A binder for this site on the mitochondrial ATP synthase F1 delta subunit must cover a chemically mixed surface, where exposed β-strands and loops place hydrophobic side chains among hydroxyls, amides and carboxylates. Burying the former is rewarding, while burying the latter without partners is costly. All structures and binding effects described here are model predictions, and experiments might show otherwise.

The target sequence is: STLMVMSAERSRGGESEPPAPPSVGHPAAGPAAMAFTFASPTQVFYNGAAVKQVDVPTLTGSFGILAAHVPTLQVLKPGVVTVYGEDGTATKYFVSSGSVTVNADSTVQVLAEEAVTMDMLDLATAKSNLEKAISEVAAASDEAAKAEAQIKVEANEALVKALE

The starting 88-residue minibinder, the first parent sequence, is: MSIDEFAEYLKNFFSPKHALSKEERKIYLNIIINQMKNVSEEELEKLVSREVEVIYRRWLRYGKPYGFPFDEKKFRELFLKFVKENRQ

Modelled complex:
Amino acid sequence: STLMVMSAERSRGGESEPPAPPSVGHPAAGPAAMAFTFASPTQVFYNGAAVKQVDVPTLTGSFGILAAHVPTLQVLKPGVVTVYGEDGTATKYFVSSGSVTVNADSTVQVLAEEAVTMDMLDLATAKSNLEKAISEVAAASDEAAKAEAQIKVEANEALVKALE
Amino acid sequence: MSIDEFAEYLKNFFSPKHALSKEERKIYLNIIINQMKNVSEEELEKLVSREVEVIYRRWLRYGKPYGFPFDEKKFRELFLKFVKENRQ
């Protein structure tokens, strides 16, 4: 299911490489901000960046993390991670799966399997991938193939809902 | 292995065109170590196995098609040892 997120990336209409990930490593020093790190095995989006809030998709819904949040480690479901910078600017990422760690010292880490900025995603492609996954469920010849296809349906449904 | 050494080891599984820099690999590894710092030994093995599966799936996309080898069982053993040694 996690591989479907990358297939929904739109073509970049241009010559330039993707924007550099935020990589400024000024740890947050005050109680009103967190030092936030967000990475996958193949990407680093934030490295100790000062942020005001991070919303993460959990089993019970979107969950907001602020400075002084109690320590926790939680698993993320496919969905949107929203990062609010100190100026209030919100940047949205779709993650396929992952985890979030909140530490007592107001550092927060999100680890994702796959993640992309929402503005790199194309709704029409996501809808097409959802339809393909639904067809795969209907065409599945055994329970393993059906289960895998249903995982793809869940991920692509979440992606379509996030882009709508 | 140290974080520096494991970051260098991790490079061997991915095409350089698609791989993190050495410093970025160290950032990723520090997240792993920190997330696993306060978990029981039983939960540690589960979390390590989950992350090894993630790495394996990234290898399928960015390593295997470019001719880079990956021995998942050996990697899991080394990764578990690495996390245990570094999570303090």

The binder's second helix lies across the target's strands, and its third presents arginines to the target's Glu113 and Glu114. Mutations always refer to the binder.

The first design combines Leu20Ser, Leu47Ala and Glu51Asp, and computed binding is essentially unchanged. Loop residue Leu20 rests against the target's Pro41, Thr42 and Gln43, whereas serine reaches only Thr42. The other two positions, in the third helix, have only marginal contacts to lose. New hydrogen bonds to the target's Glu113 backbone and Glu114 may compensate. The parent sequence stays.

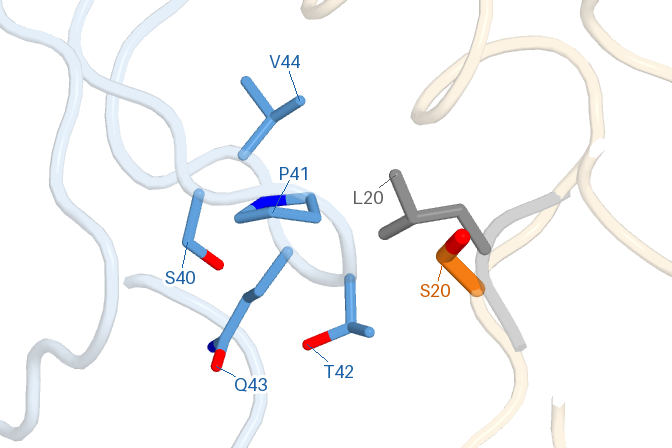
Leu20Ser beside target Pro41, Thr42 and Gln43, with the old side chain gray, the new one orange and target residues blue. The close-ups each come from a single predicted structure, whose polar contacts are dashed; the description keeps to bonds found in a majority of the models.

Ile31Lys with Arg50Glu is predicted to destabilize the complex severely. No reliable pose emerges. In the parent sequence, second-helix Ile31 covers the target's Thr37, Ala39, Gln109 and Leu111, and third-helix Arg50 hydrogen-bonds to the backbone of target Gly98. Burying a lysine charge or replacing that donor with a carboxylate could each be responsible.

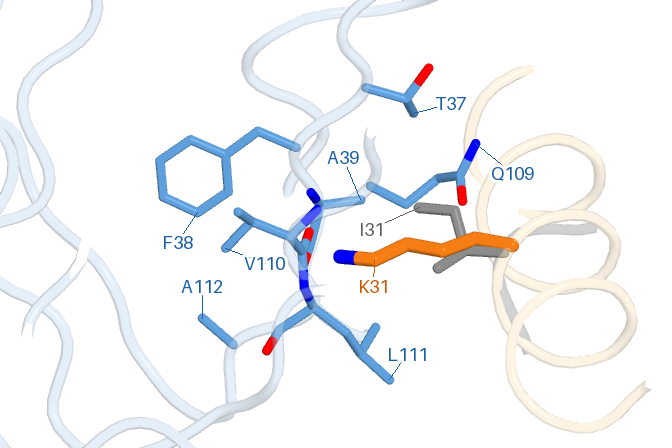
Ile31Lys, overlaid on the parent pose, near target Thr37, Ala39, Gln109 and Leu111.

With Glu24Phe and Asn34Ala, both in the second helix, computed binding goes down sharply. Glu24 normally leans on target Val44, and Asn34 hydrogen-bonds to target Asn103 and Gln109. Alanine cannot make those bonds and phenylalanine may crowd its site, but the placement is too uncertain to tell.

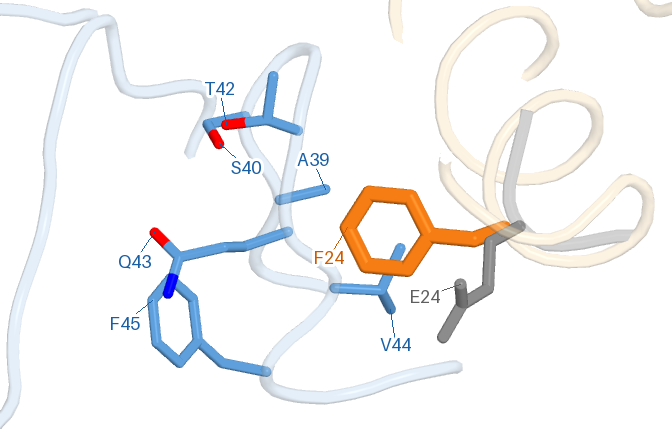
Glu24Phe, overlaid on the parent pose, near target Gln43, Val44 and Phe45.

A design carrying Gln35Asp, Arg57Leu and Arg58Glu underperforms badly in silico, with no dependable binding mode. Gln35, in the second helix, originally hydrogen-bonds to target Ser99 and Thr101, while the third-helix arginines form salt bridges with target Glu113 and Glu114. Removing positive charge and adding negative charge plausibly suits this acidic region poorly.

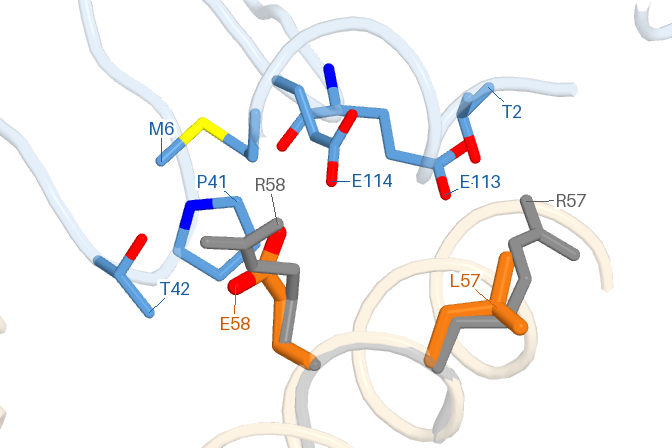
Arg58Glu and Arg57Leu, overlaid on the parent pose, near target Glu113 and Glu114.

Asn34Leu, Gln35Tyr and Glu51Met together are computed to be strongly unfavorable, and the pose is unresolved. Both amides that bond to the target's strands are replaced. Tyrosine may also be too large for the space Gln35 occupies among target Leu73, Thr101 and Leu111, though no mutation is isolated.

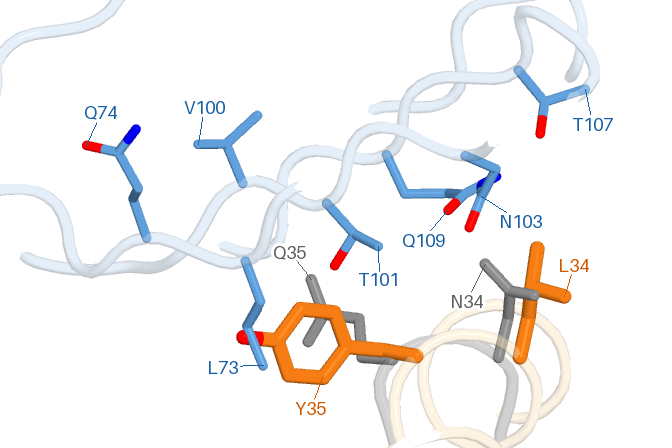
Gln35Tyr and Asn34Leu, overlaid on the parent pose, near target Leu73, Thr101, Asn103 and Gln109.

Computed binding goes down with Glu51Gln and Val54Ile in the third helix. Gln51 grazes target Pro41 and Leu111 just as glutamate does. Ile54 keeps valine's contact with target Glu113 but loses Pro41, so the added bulk may fit less well, although the lost charge could also matter.

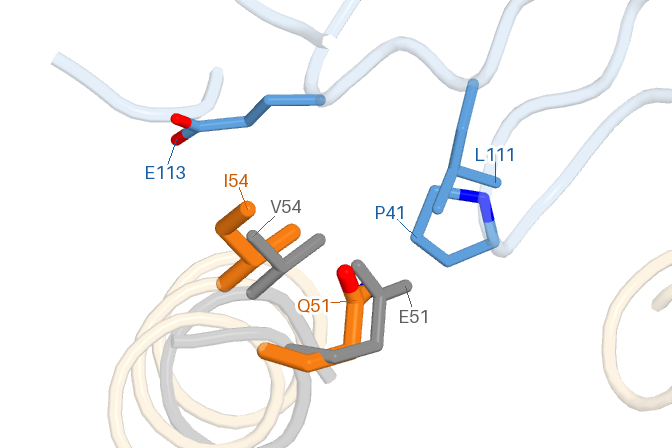
Val54Ile and Glu51Gln beside target Pro41, Leu111 and Glu113.

Tyr28Val, Asn34Leu and Arg57Leu are predicted to destabilize the complex greatly, leaving no credible pose. The second-helix Tyr28 ring spans target Ser40, Pro41 and Leu111, a distance valine is unlikely to cover. The Asn34 hydrogen bonds and Arg57 salt bridge are also forfeited, so the cause remains ambiguous.

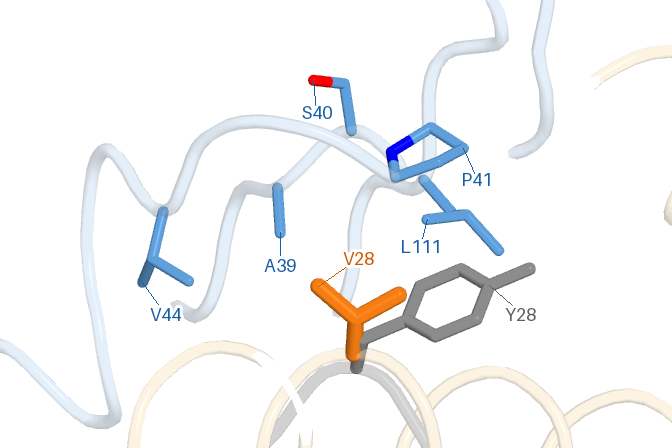
Tyr28Val near target Ser40, Pro41 and Leu111.

Ile27Gln alone is computed to be unfavorable. This second-helix isoleucine lies against target Val44 and Asn47, and glutamine retains only Val44. The binder shifts, gaining some contacts but drawing Tyr28 away from target Leu111. A branched hydrophobic side chain apparently seats the helix better than a flexible polar one.

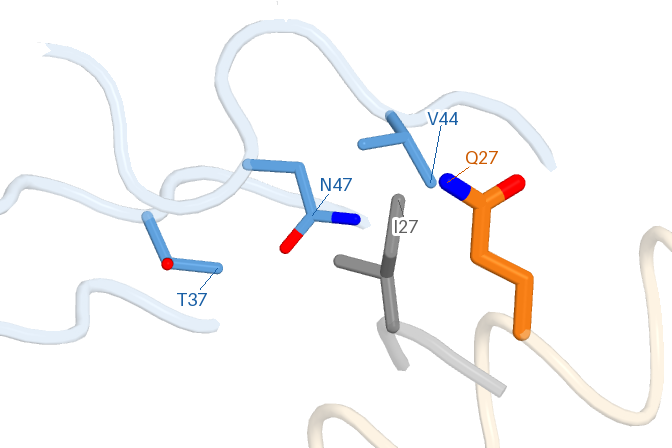
Ile27Gln beside target Thr37, Val44 and Asn47.

Glu51Val also underperforms in silico. Valine makes no lasting target contact, and binder Ile31, Arg50 and Val54 lose their contacts with target Ala39, Gly98 and Pro41, respectively. Since glutamate itself hardly meets the target, the effect may be indirect, perhaps reflecting valine's poor helix propensity.

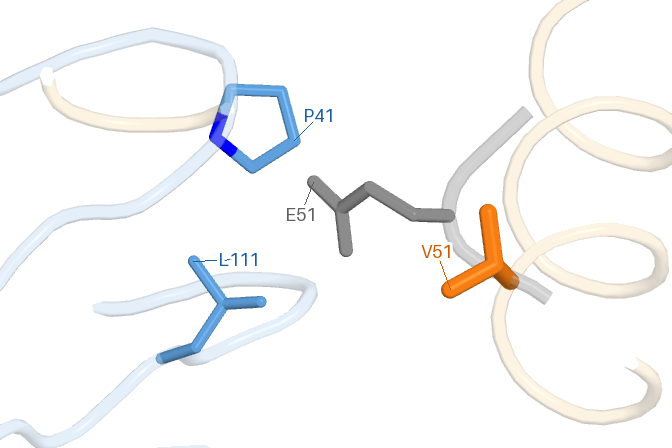
Glu51Val near target Pro41 and Leu111.

With Glu41Asp, Arg58Glu and Phe68Ala, computed binding goes up, and this design becomes the parent sequence. Binder positions 41, in the third helix, and 68, in a loop, lie off the interface. Glu58 gives up the salt bridge to target Glu114 but still contacts Pro41 and hydrogen-bonds to Thr42, which binder Phe14 now also touches. These contacts do not explain the gain, but they show that this salt bridge is dispensable here.

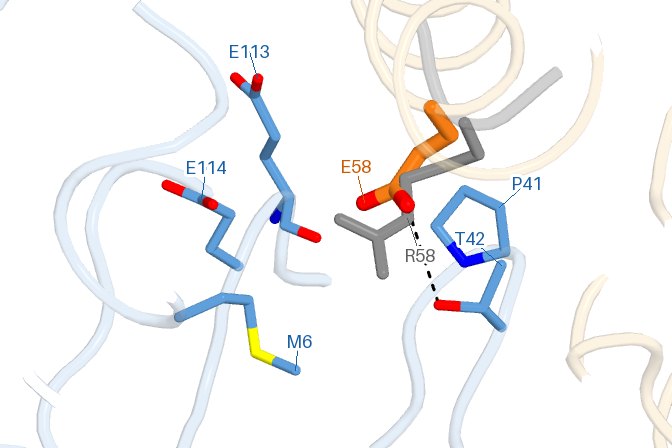
Arg58Glu beside target Pro41, Thr42, Glu113 and Glu114.

Glu43Gln with Phe79Leu is predicted to stabilize the complex, and both are carried forward. Third-helix Gln43 now brushes target Leu73, where a neutral amide may be easier to accommodate than a charge. Position 79, in the fourth helix, stays clear of the target. Binder Ile55 gains contact with target Pro41 while Phe14 and Ile32 lose their contacts, suggesting repacking that neither mutation can claim alone.

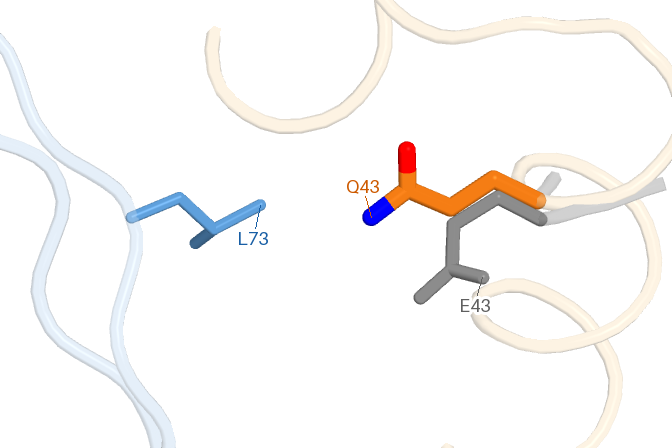
Glu43Gln near target Leu73.

Glu58Ala outperforms the parent sequence in silico and replaces it. Glutamate packs against target Pro41, whereas alanine scarcely reaches it, and binder Gln35 loses its hydrogen bond to target Thr101. The benefit therefore probably comes from removing a carboxylate near target Glu113 and Glu114, or from alanine's preference for helices.

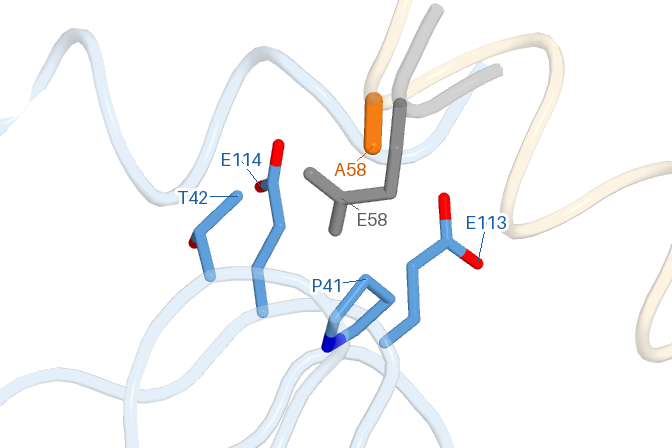
Glu58Ala near target Pro41, Thr42, Glu113 and Glu114.

Asn34Leu with Gln35Ser leaves computed binding about level, and neither is adopted. Leucine trades the hydrogen bonds to target Asn103 and Gln109 for packing against Gln109. Serine loses the bond to target Ser99 and only skims Leu73 and Thr101. These polar bonds are evidently not essential in this background, which cautions against blaming Asn34Leu for the earlier losses.

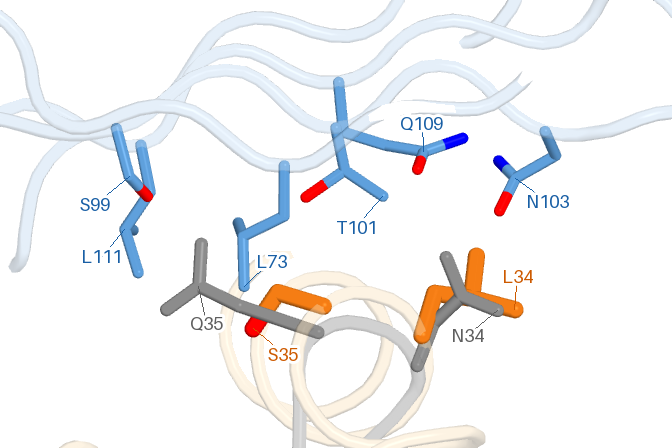
Asn34Leu and Gln35Ser beside target Leu73, Ser99, Thr101, Asn103 and Gln109.

Pro65Glu is computed to be neutral. Neither residue at this loop position engages the target, and although binder Gln35 regains its hydrogen bond to target Thr101, the parent sequence is retained.

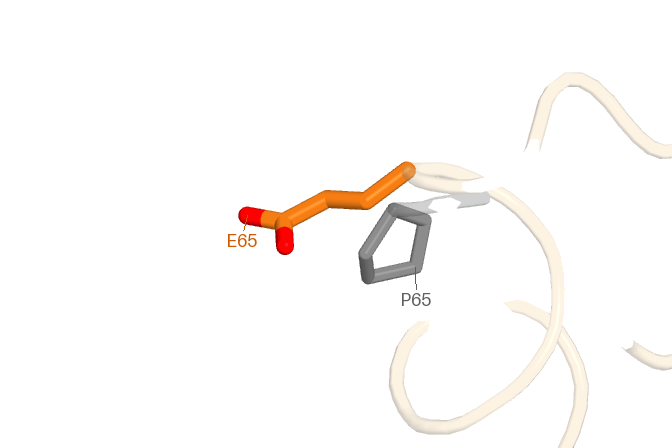
Pro65Glu, with no target residue close enough to be drawn.

Ile31Val performs on a par with the parent sequence in silico. The shorter side chain lets go of target Thr37 but still covers Gln109 and Leu111, and binder Glu51 settles against Leu111. Preserving hydrophobic cover there seems sufficient, and isoleucine stays.

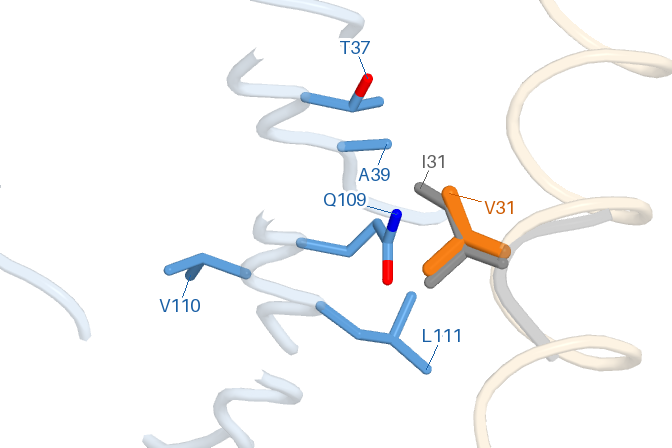
Ile31Val beside target Thr37, Gln109 and Leu111.

Computed binding likewise holds steady with Ile27Val, which is not adopted. Isoleucine in the current parent sequence touches target Asn47, and valine touches both Asn47 and Val44. Set beside the glutamine result, this suggests that branched, nonpolar character matters more here than length.

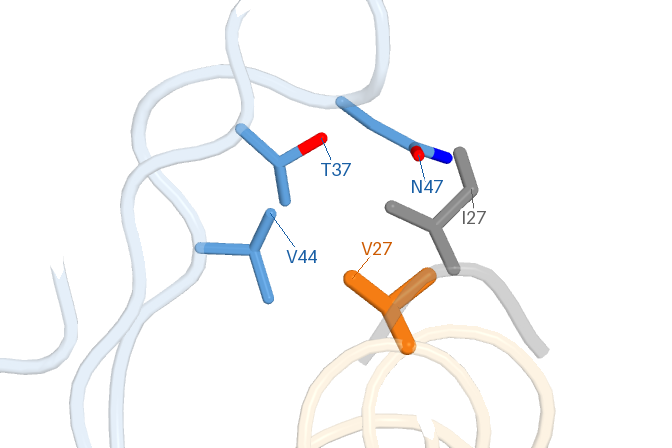
Ile27Val beside target Val44 and Asn47.

Arg50Ile with Arg57Phe is predicted to destabilize the complex. Isoleucine loses the hydrogen bond to the target's Gly98 backbone, and phenylalanine lies against target Glu113 without neutralizing it. A new hydrogen bond from binder Arg61 to the target's Thr2 backbone does not make up the difference. At least one of these arginines probably matters.

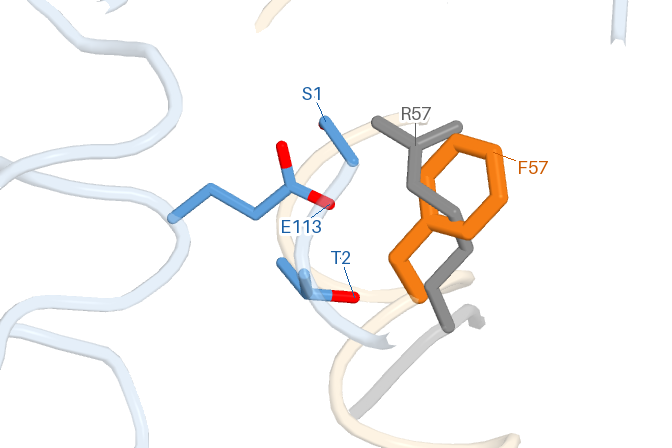
Arg57Phe beside target Ser1, Thr2 and Glu113.

Leu47Val produces no appreciable change in computed binding. It removes only a glancing contact with target Leu73, consistent with a peripheral position, and the parent sequence stands.

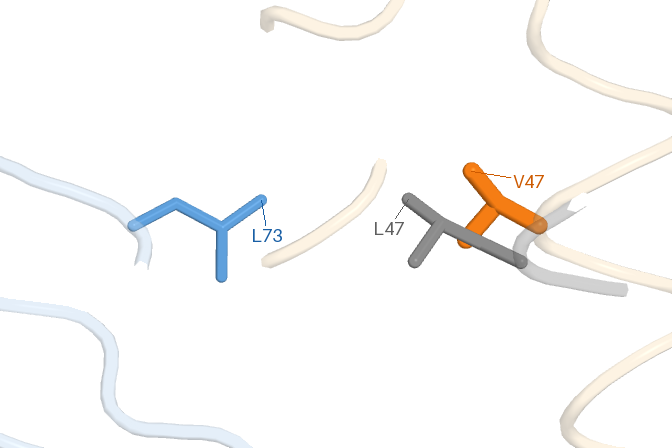
Leu47Val near target Leu73.

The best design overall is thus the one produced by Glu58Ala. It differs from the start by Glu41Asp, Glu43Gln, Arg58Ala, Phe68Ala and Phe79Leu, far outperforms it in silico, and has a confidently predicted interface.

Its sequence is: MSIDEFAEYLKNFFSPKHALSKEERKIYLNIIINQMKNVSDEQLEKLVSREVEVIYRAWLRYGKPYGAPFDEKKFRELLLKFVKENRQ

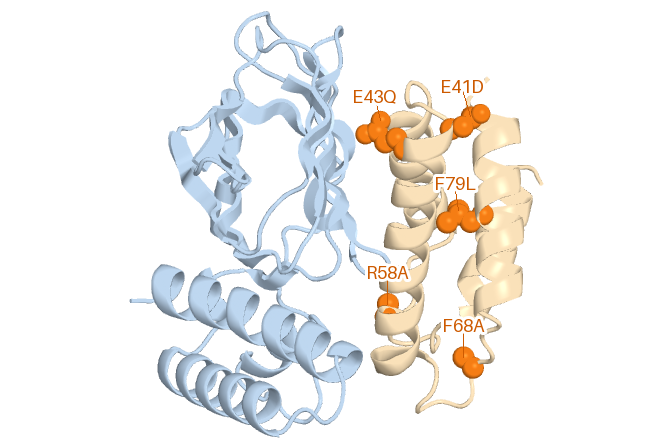
The final complex, with the target pale blue, the binder pale orange and side chains that differ from the start as orange spheres.

For this target, the predictions favor a hydrophobic center with complementary polar edges. On the binder's second helix, positions 27 and 31 suit isoleucine or valine, facing the target's Val44–Asn47 segment and its Gln109 and Leu111, respectively. Tyr28 bridges target Ser40, Pro41 and Leu111, and Val54 and Ile55 enclose Pro41 from the third helix. Binder Asn34 and Gln35 supply hydrogen bonds to the strands, although leucine and serine are tolerated as a pair.

At the edges, the predictions favor keeping binder Arg50 for the target's Gly98 backbone, Arg57 for Glu113 and Arg61 for Glu114, though none is tested alone. Binder position 58 does better with alanine than with glutamate. Glutamine at 27 and valine at 51 are best avoided, as, less certainly, are a charge at 31, a bulky ring at 24 or 35, a small residue at 28 and the loss of Arg50 or Arg57.